The binder, an antibody Fv, covered a mostly helical surface of a trigger factor C-terminal domain-containing protein from the Terrabacteria group, including a short loop between helices. All structures and outcomes here came from computer prediction, and none was measured at the bench.

Target: MSAKEDAFRKYVEAYDIPVPEERVQNELALIIQQENHRMQYDTLTTGRLHLNRGKELAERMNEMKQAAYDEVKSELVMKKILTQMNFSVSPKELEAKAAAIAESQDSSLEMVKRFFGEDLSGLERAVKEEKAIDWVYEQTGNS

Starting Fv: VH: QVQLVQSGAEVKKPGSSVKVSCKASGYTFTIDSIHWVRQAPGQGLEWMGWIIPYFGMTQYNEKFKGRVTITADKSTSTAYMELSSLRSEDTAVYYCARKIKRTLYWGQGTTVTVSS VL: DIQMTQSPSSLSASVGDRVTITCKASQNAGKRVAWYQQKPGKAPKSLISSASILQSGVPSRFSGSGSGTDFTLTISSLQPEDFATYFCQQLKNGVSTFGQGTKVEIK

In silico complex, binder last:
Amino acid sequence: MSAKEDAFRKYVEAYDIPVPEERVQNELALIIQQENHRMQYDTLTTGRLHLNRGKELAERMNEMKQAAYDEVKSELVMKKILTQMNFSVSPKELEAKAAAIAESQDSSLEMVKRFFGEDLSGLERAVKEEKAIDWVYEQTGNS
Amino acid sequence: QVQLVQSGAEVKKPGSSVKVSCKASGYTFTIDSIHWVRQAPGQGLEWMGWIIPYFGMTQYNEKFKGRVTITADKSTSTAYMELSSLRSEDTAVYYCARKIKRTLYWGQGTTVTVSS
Amino acid sequence: DIQMTQSPSSLSASVGDRVTITCKASQNAGKRVAWYQQKPGKAPKSLISSASILQSGVPSRFSGSGSGTDFTLTISSLQPEDFATYFCQQLKNGVSTFGQGTKVEIK
């Protein structure tokens, strides 16, 4: 976990914003699906059926509910930051990000441009989100 | 600690499709990729493709072009590999793996058996 | 695509032996090569990245070397737990291929 990820998580936790219950329930449904996949994995690795365990199941359900809430809140807070800050992204910044992606995948700038467009417009949102994370990190006194 | 957990074993008929899931944690702000690799019984490792879930960028092994689709859901930190038009030679263990610093960290594998 | 040709396909060795496994790339792969250990019924485990960088928790008897087209994995003193199949992987140009594997058997 990076210091920037921790700072963003804490900023979201402290952010005063209503979190719609319907979106939390939709997110929880996805997380429950993933927990079922995890239980299948445990069965394959131990050779034992993963049966209902009342106390453990209740604790996992509470953890999943919190995770669903945190995810939805994180999305809402990011949207607020991007709307309020209106970050700009230069062509130079897009090329720098594309070069970083190419290096991380042991690939080429041509391959990245083939995917995101010659002008790299497909990267614009991701770069704005990174700027929002950097901005939050600066607000927490870490810069 | 990064951990990849894959969906359970599948038995499929020829001509059908399979979709395998791979849940990862702790990387929503990185450009790490998730790779898919398969291993037929008694055989070596065969790379199928990758996705960078954060960006939705994909690359595929040409051998599987048209039959494999790799997707991701950022909100659940889950990658998916779907292989269509299954044949008996697609019987294999399918692994997802996270690429970090030019090496792979592997999930537990998902056995897919294709038989009539 | 860069093809990786691994040799030998199998070998038998005694505990304490020095074991060398090679991979040849069909084109220059730079240092973009990784090595993995796979035990029966298990997922591969990363040993070496970038041709020579030992991964955390991997015993120091493992080492990797090479650049360009010729790469080696060396086990300086074979231990009973090293009975496994070993794979090389190239990662250059956003496309990956694996060597065929080398099965190491303990006598």
């Amino acid at each position: 976990m990076s210091a920037k990820e921790d700072a963003f998580r804490k900023y979201v936790e402290a952010y005063d914003i209503p979190v719609p219950e319907e979106r939390v329930q939709n997110e929880l449904a996805l997380i429950i699906q993933q927990e079922n996949h995890r239980m299948q994995y445990d069965t394959l690795t131990t050779g034992r059926l993963h049966l209902n365990r009342g106390k453990e199941l209740a604790e996992r359900m509470n953890e999943m509910k919190q995770a669903a809430y945190d995810e939805v809140k994180s999305e809402l807070v990011m949207k607020k930051i991007l709307t309020q800050m209106n970050f700009s992204v230069s062509p130079k910044e897009l090329e720098a990000k594309a070069a970083a992606i190419a290096e991380s995948q042991d690939s080429s700038l041509e391959m990245v441009k083939r995917f995101f467009g010659e002008d790299l417009s497909g990267l614009e949102r991701a770069v704005k989100e990174e700027k929002a994370i950097d901005w939050v990190y600066e607000q927490t006194g870490n810069s | 600690q990064v951990q990849l957990v894959q969906s359970g074993a599948e038995v499929k008929k020829p001509g059908s499709s399979v979709k395998v899931s791979c849940k990862a944690s702790g990387y929503t702000f990185t450009i790490d990729s998730i790779h898919w690799v398969r291993q037929a019984p008694g055989q070596g490792l065969e790379w199928m493709g990758w996705i960078i879930p954060y960006f939705g960028m994909t690359q595929y092994n040409e051998k599987f072009k048209g039959r494999v689709t790799i997707t991701a859901d950022k909100s659940t930190s889950t990658a998916y590999m779907e292989l269509s038009s299954l044949r008996s030679e697609d019987t294999a263990v399918y692994y997802c793996a996270r690429k970090i610093k030019r090496t792979l960290y592997w999930g537990q594998g998902t056995t897919v058996t294709v038989s009539s | 695509d860069i093809q990786m040709t691994q040799s030998p396909s199998s070998l038998s060795a005694s505990v304490g032996d020095r074991v060398t496994i090679t991979c040849k790339a069909s084109q220059n792969a730079g240092k973009r090569v990784a090595w993995y250990q796979q035990k029966p019924g298990k997922a591969p485990k990363s040993l070496i990245s970038s041709a020579s960088i030992l991964q955390s928790g991997v015993p120091s008897r493992f080492s990797g070397s090479g650049s360009g087209t010729d790469f080696t994995l060396t086990i300086s003193s074979l231990q009973p737990e090293d009975f496994a199949t070993y794979f090389c992987q190239q990662l250059k140009n956003g496309v990956s291929t694996f060597g065929q594997g080398t099965k190491v058997e303990i006598k």

Numbering runs sequentially along each chain. Binder residues are marked heavy or light, and unmarked residues belong to the target. At the start, heavy F55 and heavy M57 covered a hydrophobic patch formed by I101, M111, V112, F115, F116, L123 and A126. Beside it, residues from both chains surrounded Q105 and the loop residue D106. Heavy F29 lay against E5, F8 and I133, while the heavy framework reached the helix running from L30 to Y41.

## Heavy M57Y, Q59W and R102V

Between the parent sequence and the variant with heavy M57Y, Q59W and R102V, the better predicted binder was the parent. Heavy M57 had rested on M111, V112, F115 and F116, heavy Q59 had grazed M111, and heavy R102 had formed a salt bridge with D106. The variant could not be placed reliably, so crowding near the hydrophobic patch and loss of charge were only possible explanations.

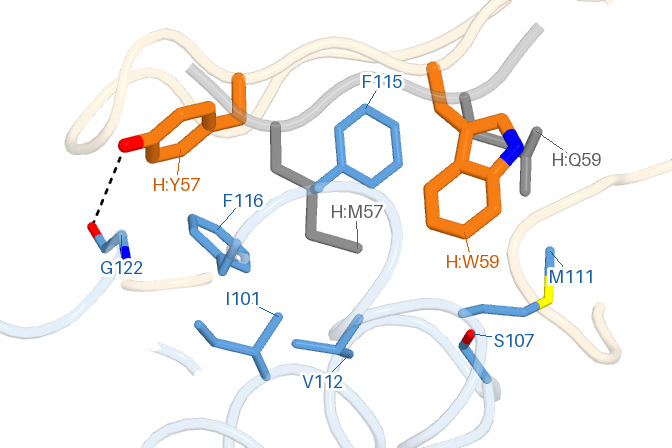
Heavy M57Y and Q59W near M111, V112, F115 and F116, with old side chains gray, new ones orange and target residues blue. These views use one predicted model apiece and draw its polar contacts as dashes; the discussion ignores those that don't recur across predictions.

## Light G94T

With light G94T, predicted binding stayed about level. The threonine kept the glycine's backbone hydrogen bond to D106 and added packing against S107 and M111. However, hydrogen bonds from light N93 to D106 and heavy K99 to S104 disappeared, perhaps cancelling the gain.

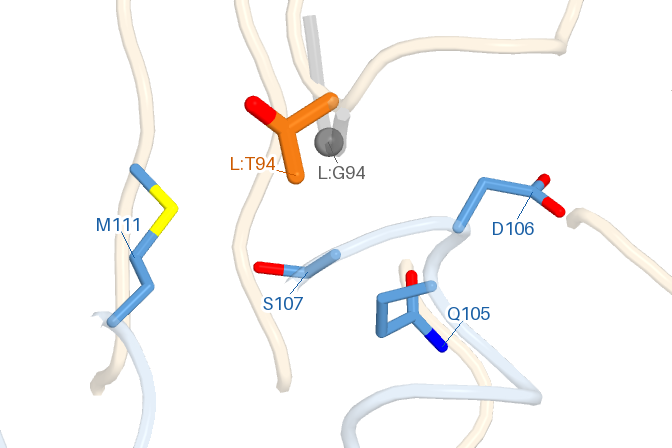
Light G94T beside Q105, D106, S107 and M111.

## Light L91D

Light L91D gave a predicted binder comparable to the parent sequence. Like the leucine, the aspartate only brushed Q105 and D106. Heavy K99 and heavy R102 lost their salt bridges to D106, as might happen with another acid nearby, yet the cost did not show in the outcome.

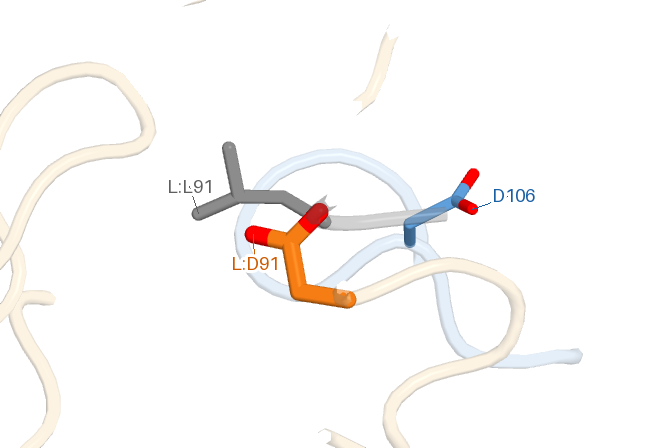
Light L91D next to D106.

## Light R32K and G94Y

Light R32K with G94Y appeared to have little effect on modelled binding. The lysine preserved the arginine's salt bridge to D106. The tyrosine lay against S107 and M111, but both it and light N93 lacked the earlier backbone bonds to D106, suggesting an even trade of hydrogen bonding for packing.

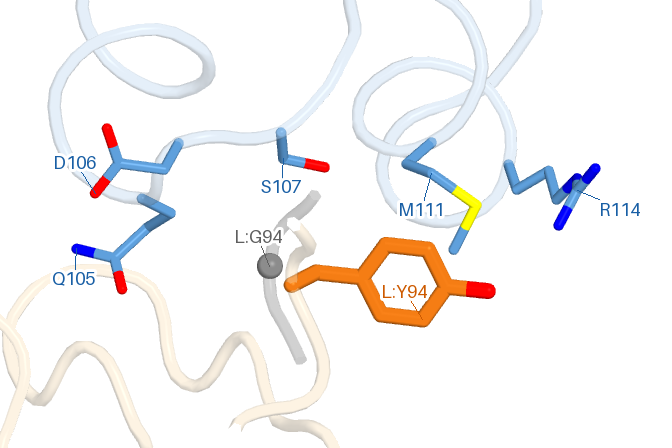
Light G94Y with Q105, D106, S107, M111 and R114.

## Heavy I52N, Y54N and R102H

The variant with heavy I52N, Y54N and R102H underperformed the parent sequence in predicted binding. Heavy I52 had leaned on Q105, heavy Y54 had covered A126 and hydrogen-bonded to E129, and heavy R102 had paired with D106. No dependable complex emerged. The small, polar asparagines may have supplied too little surface, but no change was tested alone.

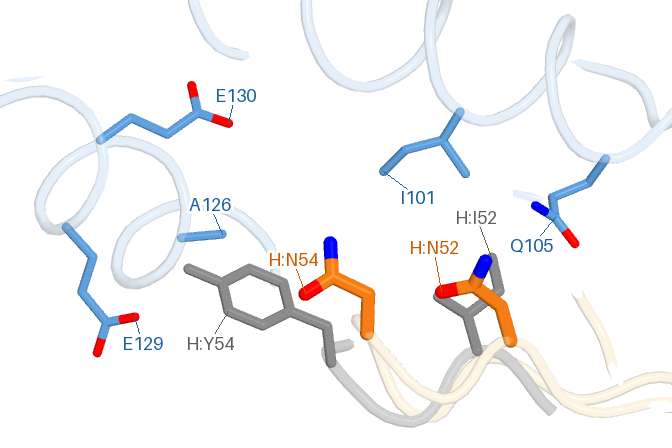
Heavy Y54N and I52N near Q105, A126 and E129.

## Heavy I31K, I52L and R102M

When heavy I31K, I52L and R102M were applied, computed binding stayed roughly flat. The lysine gave up the isoleucine's contacts with A100, I101 and S104 and only skimmed Q105, while the leucine remained against Q105. The methionine touched D106 without a salt bridge, suggesting that a charge at heavy 102 was dispensable.

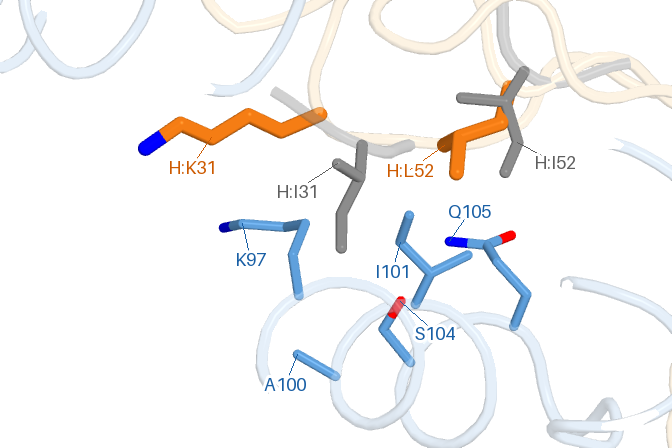
Heavy I31K and I52L near A100, I101, S104 and Q105.

## Light L91R

Of the parent sequence and the light L91R variant, the variant was by far the better predicted binder. Where the leucine had hardly reached D106, the arginine settled against it, though without a salt bridge. The Fv shifted, light R32 gained a salt bridge to E103, and heavy R102 lost its own to D106. Fuller contact with the loop and the new orientation probably both contributed. This became the parent sequence.

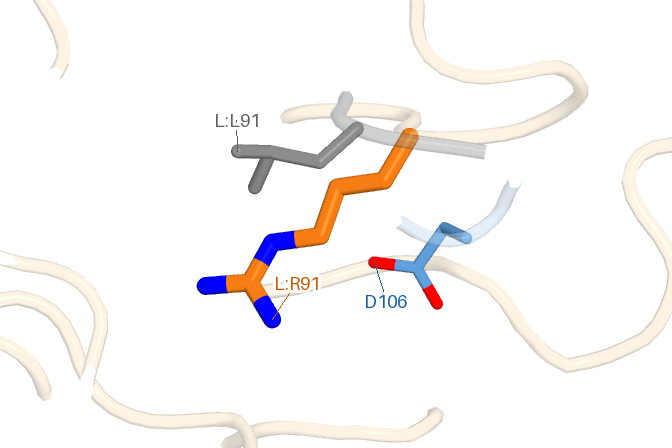
Light L91R alongside D106.

## Heavy F29Y, I31F and R102H

With heavy F29Y, I31F and R102H, predicted binding went up. The tyrosine left E5, kept I133 and spread across F8, M78 and E129. The phenylalanine exchanged A100, I101 and S104 for K97 and A126, retaining the backbone bond to Q105. The histidine touched S104, whereas the arginine had no longer held a stable contact. Broader aromatic packing was a plausible cause, though the credit could not be divided. All three changes were carried forward.

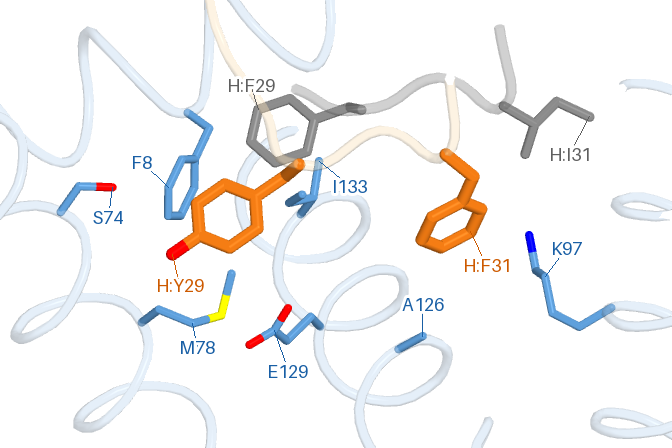
Heavy F29Y and I31F among F8, M78, K97, A126, E129 and I133.

## Heavy Y54L and F55M

Heavy Y54L with F55M was predicted to bind about as well as the parent sequence. The leucine kept A126 but lost the tyrosine's hydrogen bond to E129, which instead paired with heavy K74. The methionine retained I101, F116 and L123 while losing A126. Flexible hydrophobic side chains could apparently stand in for these rings. The parent was kept.

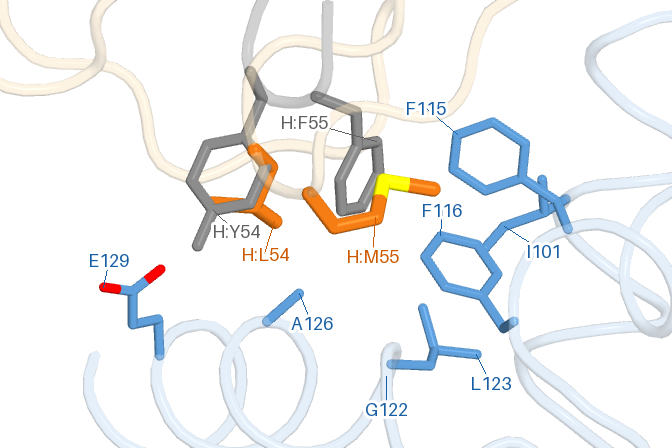
Heavy F55M and Y54L against I101, F116, L123, A126 and E129.

## Heavy F55W, light R32Y and light G94Y

Heavy F55W with light R32Y and G94Y appeared to impair modelled binding severely. Heavy F55 had occupied the hydrophobic patch, light R32 had formed salt bridges with E103 and D106, and light G94 had bonded to the D106 backbone. The variant's placement was too uncertain to interpret. Tryptophan's bulk and the missing charge were both suspects, while light G94Y had been tolerated in an earlier background.

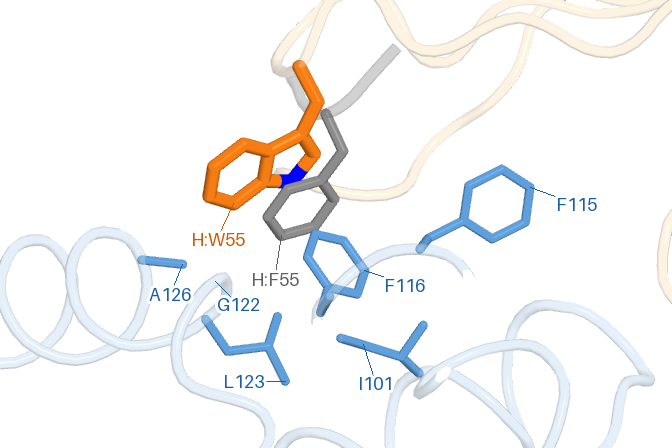
Heavy F55W near I101, F115, F116, L123 and A126.

## Heavy M57F and light R91Y

The variant with heavy M57F and light R91Y outperformed the parent sequence in predicted binding. The phenylalanine added F116 to the methionine's contacts with V112 and F115, plausibly because a ring suited this aromatic patch. The tyrosine lay against D106 as the arginine had, so that contact needed no positive charge. The framework also moved its grip, with heavy E10 reaching Y41 and heavy S75 bonding to E27, while contacts with H37 and R38 lapsed. Both changes entered the parent sequence.

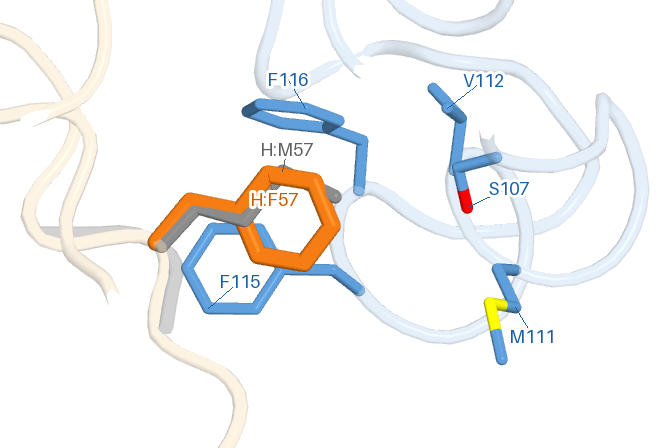
Heavy M57F beside M111, V112, F115 and F116.

## Heavy F31L, heavy F57M and light Y91L

When heavy F31L, heavy F57M and light Y91L were applied, computed binding went down. The leucine at heavy 31 touched I101 in place of K97, A126 and E130. The other two replacements kept their predecessors' partners, and heavy T76 lost a hydrogen bond to Q34. Heavy 31 showed the clearest local difference, but losing any of the three rings could have mattered.

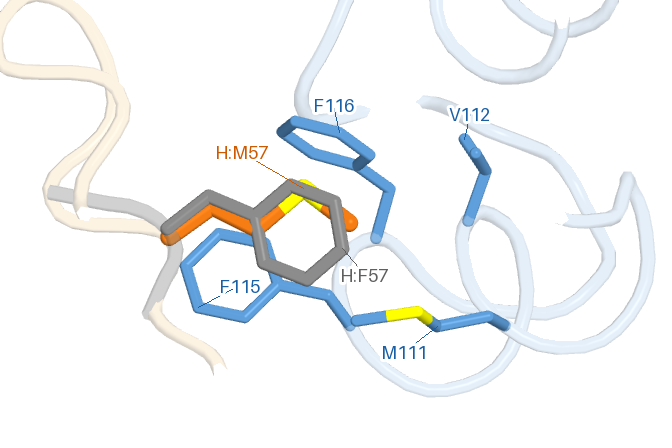
Heavy F57M with M111, V112, F115 and F116.

## Light G94S

Between the parent sequence and the light G94S variant, the parent was much the better predicted binder. The serine kept the backbone bond to D106, but the Fv shifted, separating heavy E10 from Y41, heavy Y27 from E5 and heavy F31 from E130. Local contacts did not explain this. Since threonine and tyrosine had been tolerated earlier, the sensitivity probably depended on the background.

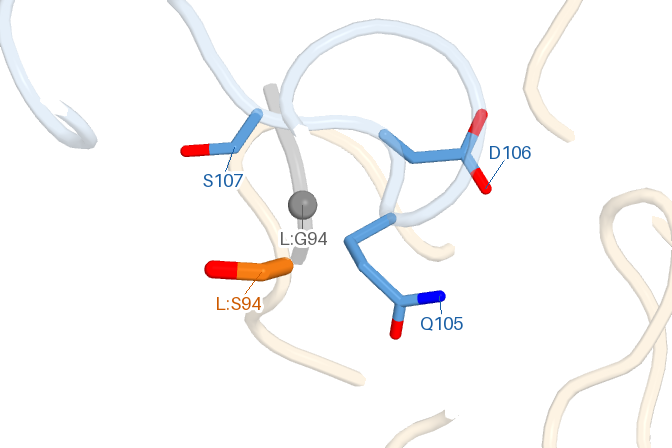
Light G94S next to Q105, D106 and S107.

## Heavy F31Y

With heavy F31Y, predicted binding dropped. The tyrosine kept K97 and made a backbone bond to Q105, but lost the phenylalanine's packing against A126 and E130. More distant contacts with E5, E27 and Y41 went too. The added hydroxyl may have kept the ring from seating against A126.

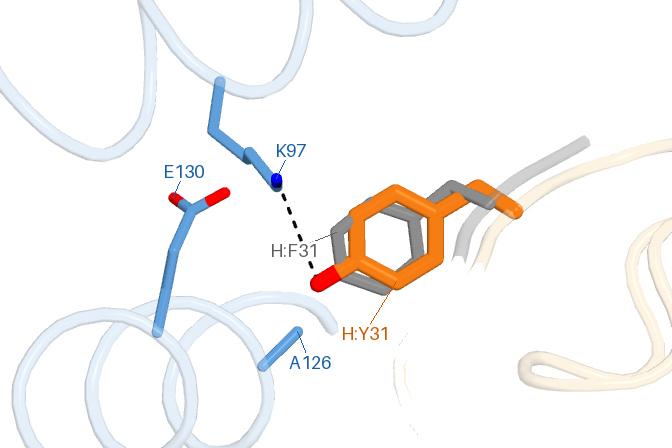
Heavy F31Y near K97, A126 and E130.

## Heavy S33K and F55I

Heavy S33K with F55I gave a far weaker predicted binder than the parent sequence. The serine had hydrogen-bonded to Q105, whereas the lysine lay along that residue and bonded to its backbone. The isoleucine kept I101, F116 and L123 but missed A126, and the Fv shifted. Methionine had lost the same contact without evident harm, so the long lysine or the isoleucine's branched shape seemed a likelier cause.

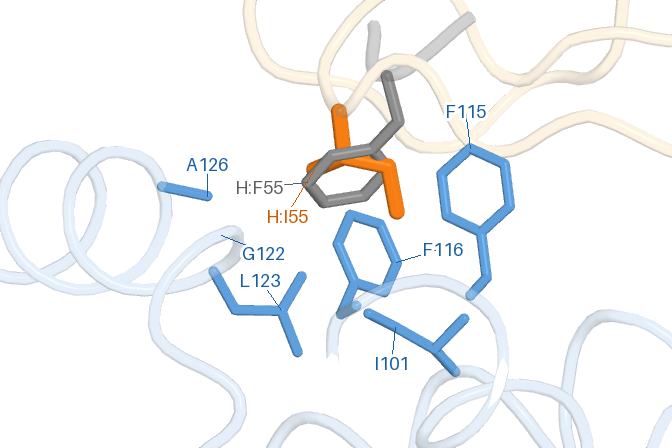
Heavy F55I among I101, F116, L123 and A126.

## Heavy Y29R and S33R

Heavy Y29R with S33R appeared to weaken modelled binding sharply. At heavy 29, the arginine abandoned F8 and M78 and made only glancing contact with S74, E129 and I133. At heavy 33, the arginine bonded to Q105 and S107, but the Fv shifted and heavy I52 came away from Q105. Lost hydrophobic packing and crowding around Q105 probably outweighed the new bonds.

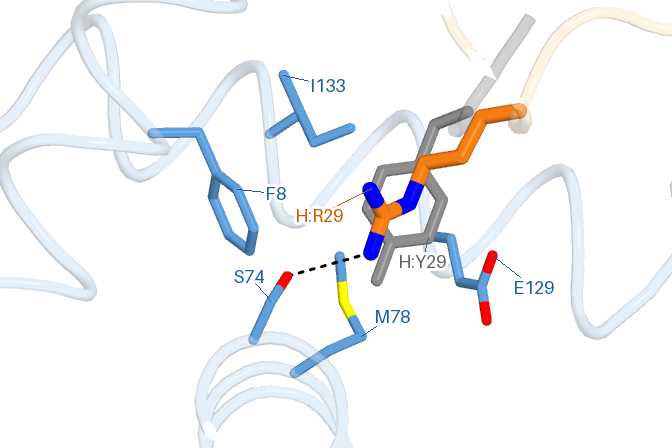
Heavy Y29R near F8, S74, M78, E129 and I133.

## Heavy Y27N, heavy Y54R and light Y91R

The variant with heavy Y27N, heavy Y54R and light Y91R fell short of the parent sequence in predicted binding. The asparagine still touched E5, and the arginines formed salt bridges, heavy R54 with E129 and light R91 with D106. However, heavy F55 lost I101 and heavy H102 lost a hydrogen bond to D106. Exposed ion pairs compete with water, and these may not have repaid the disturbed contacts.

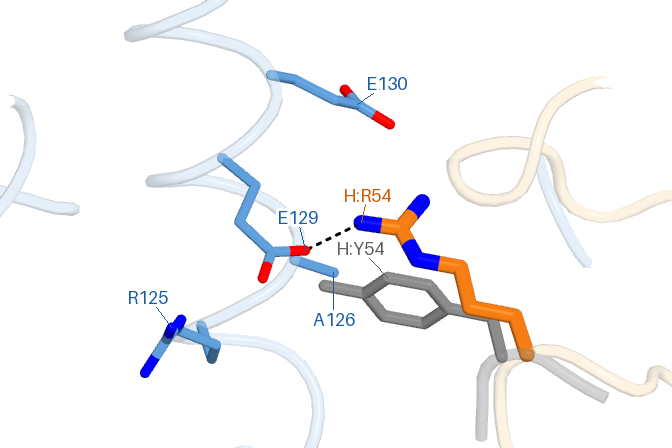
Heavy Y54R with R125, A126, E129 and E130.

## The resulting design and the target's preferences

The best design overall carried heavy F29Y, I31F, M57F and R102H with light L91Y. It was predicted to bind far better than the starting Fv, and its interface was modelled with confidence.

Final Fv: VH: QVQLVQSGAEVKKPGSSVKVSCKASGYTYTFDSIHWVRQAPGQGLEWMGWIIPYFGFTQYNEKFKGRVTITADKSTSTAYMELSSLRSEDTAVYYCARKIKHTLYWGQGTTVTVSS VL: DIQMTQSPSSLSASVGDRVTITCKASQNAGKRVAWYQQKPGKAPKSLISSASILQSGVPSRFSGSGSGTDFTLTISSLQPEDFATYFCQQYKNGVSTFGQGTKVEIK

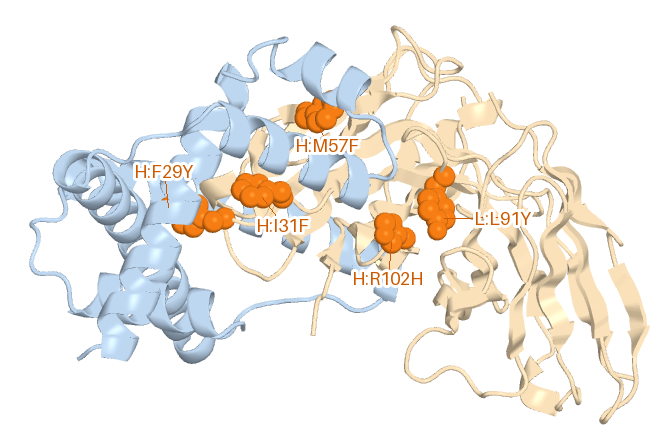
The whole final complex, with the target pale blue, the binder pale orange and side chains that differ from the start as orange spheres.

The predictions favored broad hydrophobic coverage of the helices: tyrosine at heavy 29 over F8, M78 and I133, phenylalanine at heavy 31 against K97 and A126, and phenylalanines at heavy 55 and 57 on the patch around F116. Heavy 54 and 55 also accepted leucine and methionine together. Most of these preferences came from combined changes, although phenylalanine over tyrosine at heavy 31 was shown directly.

Around Q105 and D106, the predictions favored a small hydrogen-bonding serine at heavy 33, a large side chain such as tyrosine or arginine at light 91, and glycine at light 94 in the final background. Heavy K99 and light R32 supplied the salt bridges to D106, so heavy 102 could be a histidine. They argued against serine at light 94, long basic side chains at heavy 33, and trading well-seated rings for charged residues, even where new salt bridges formed.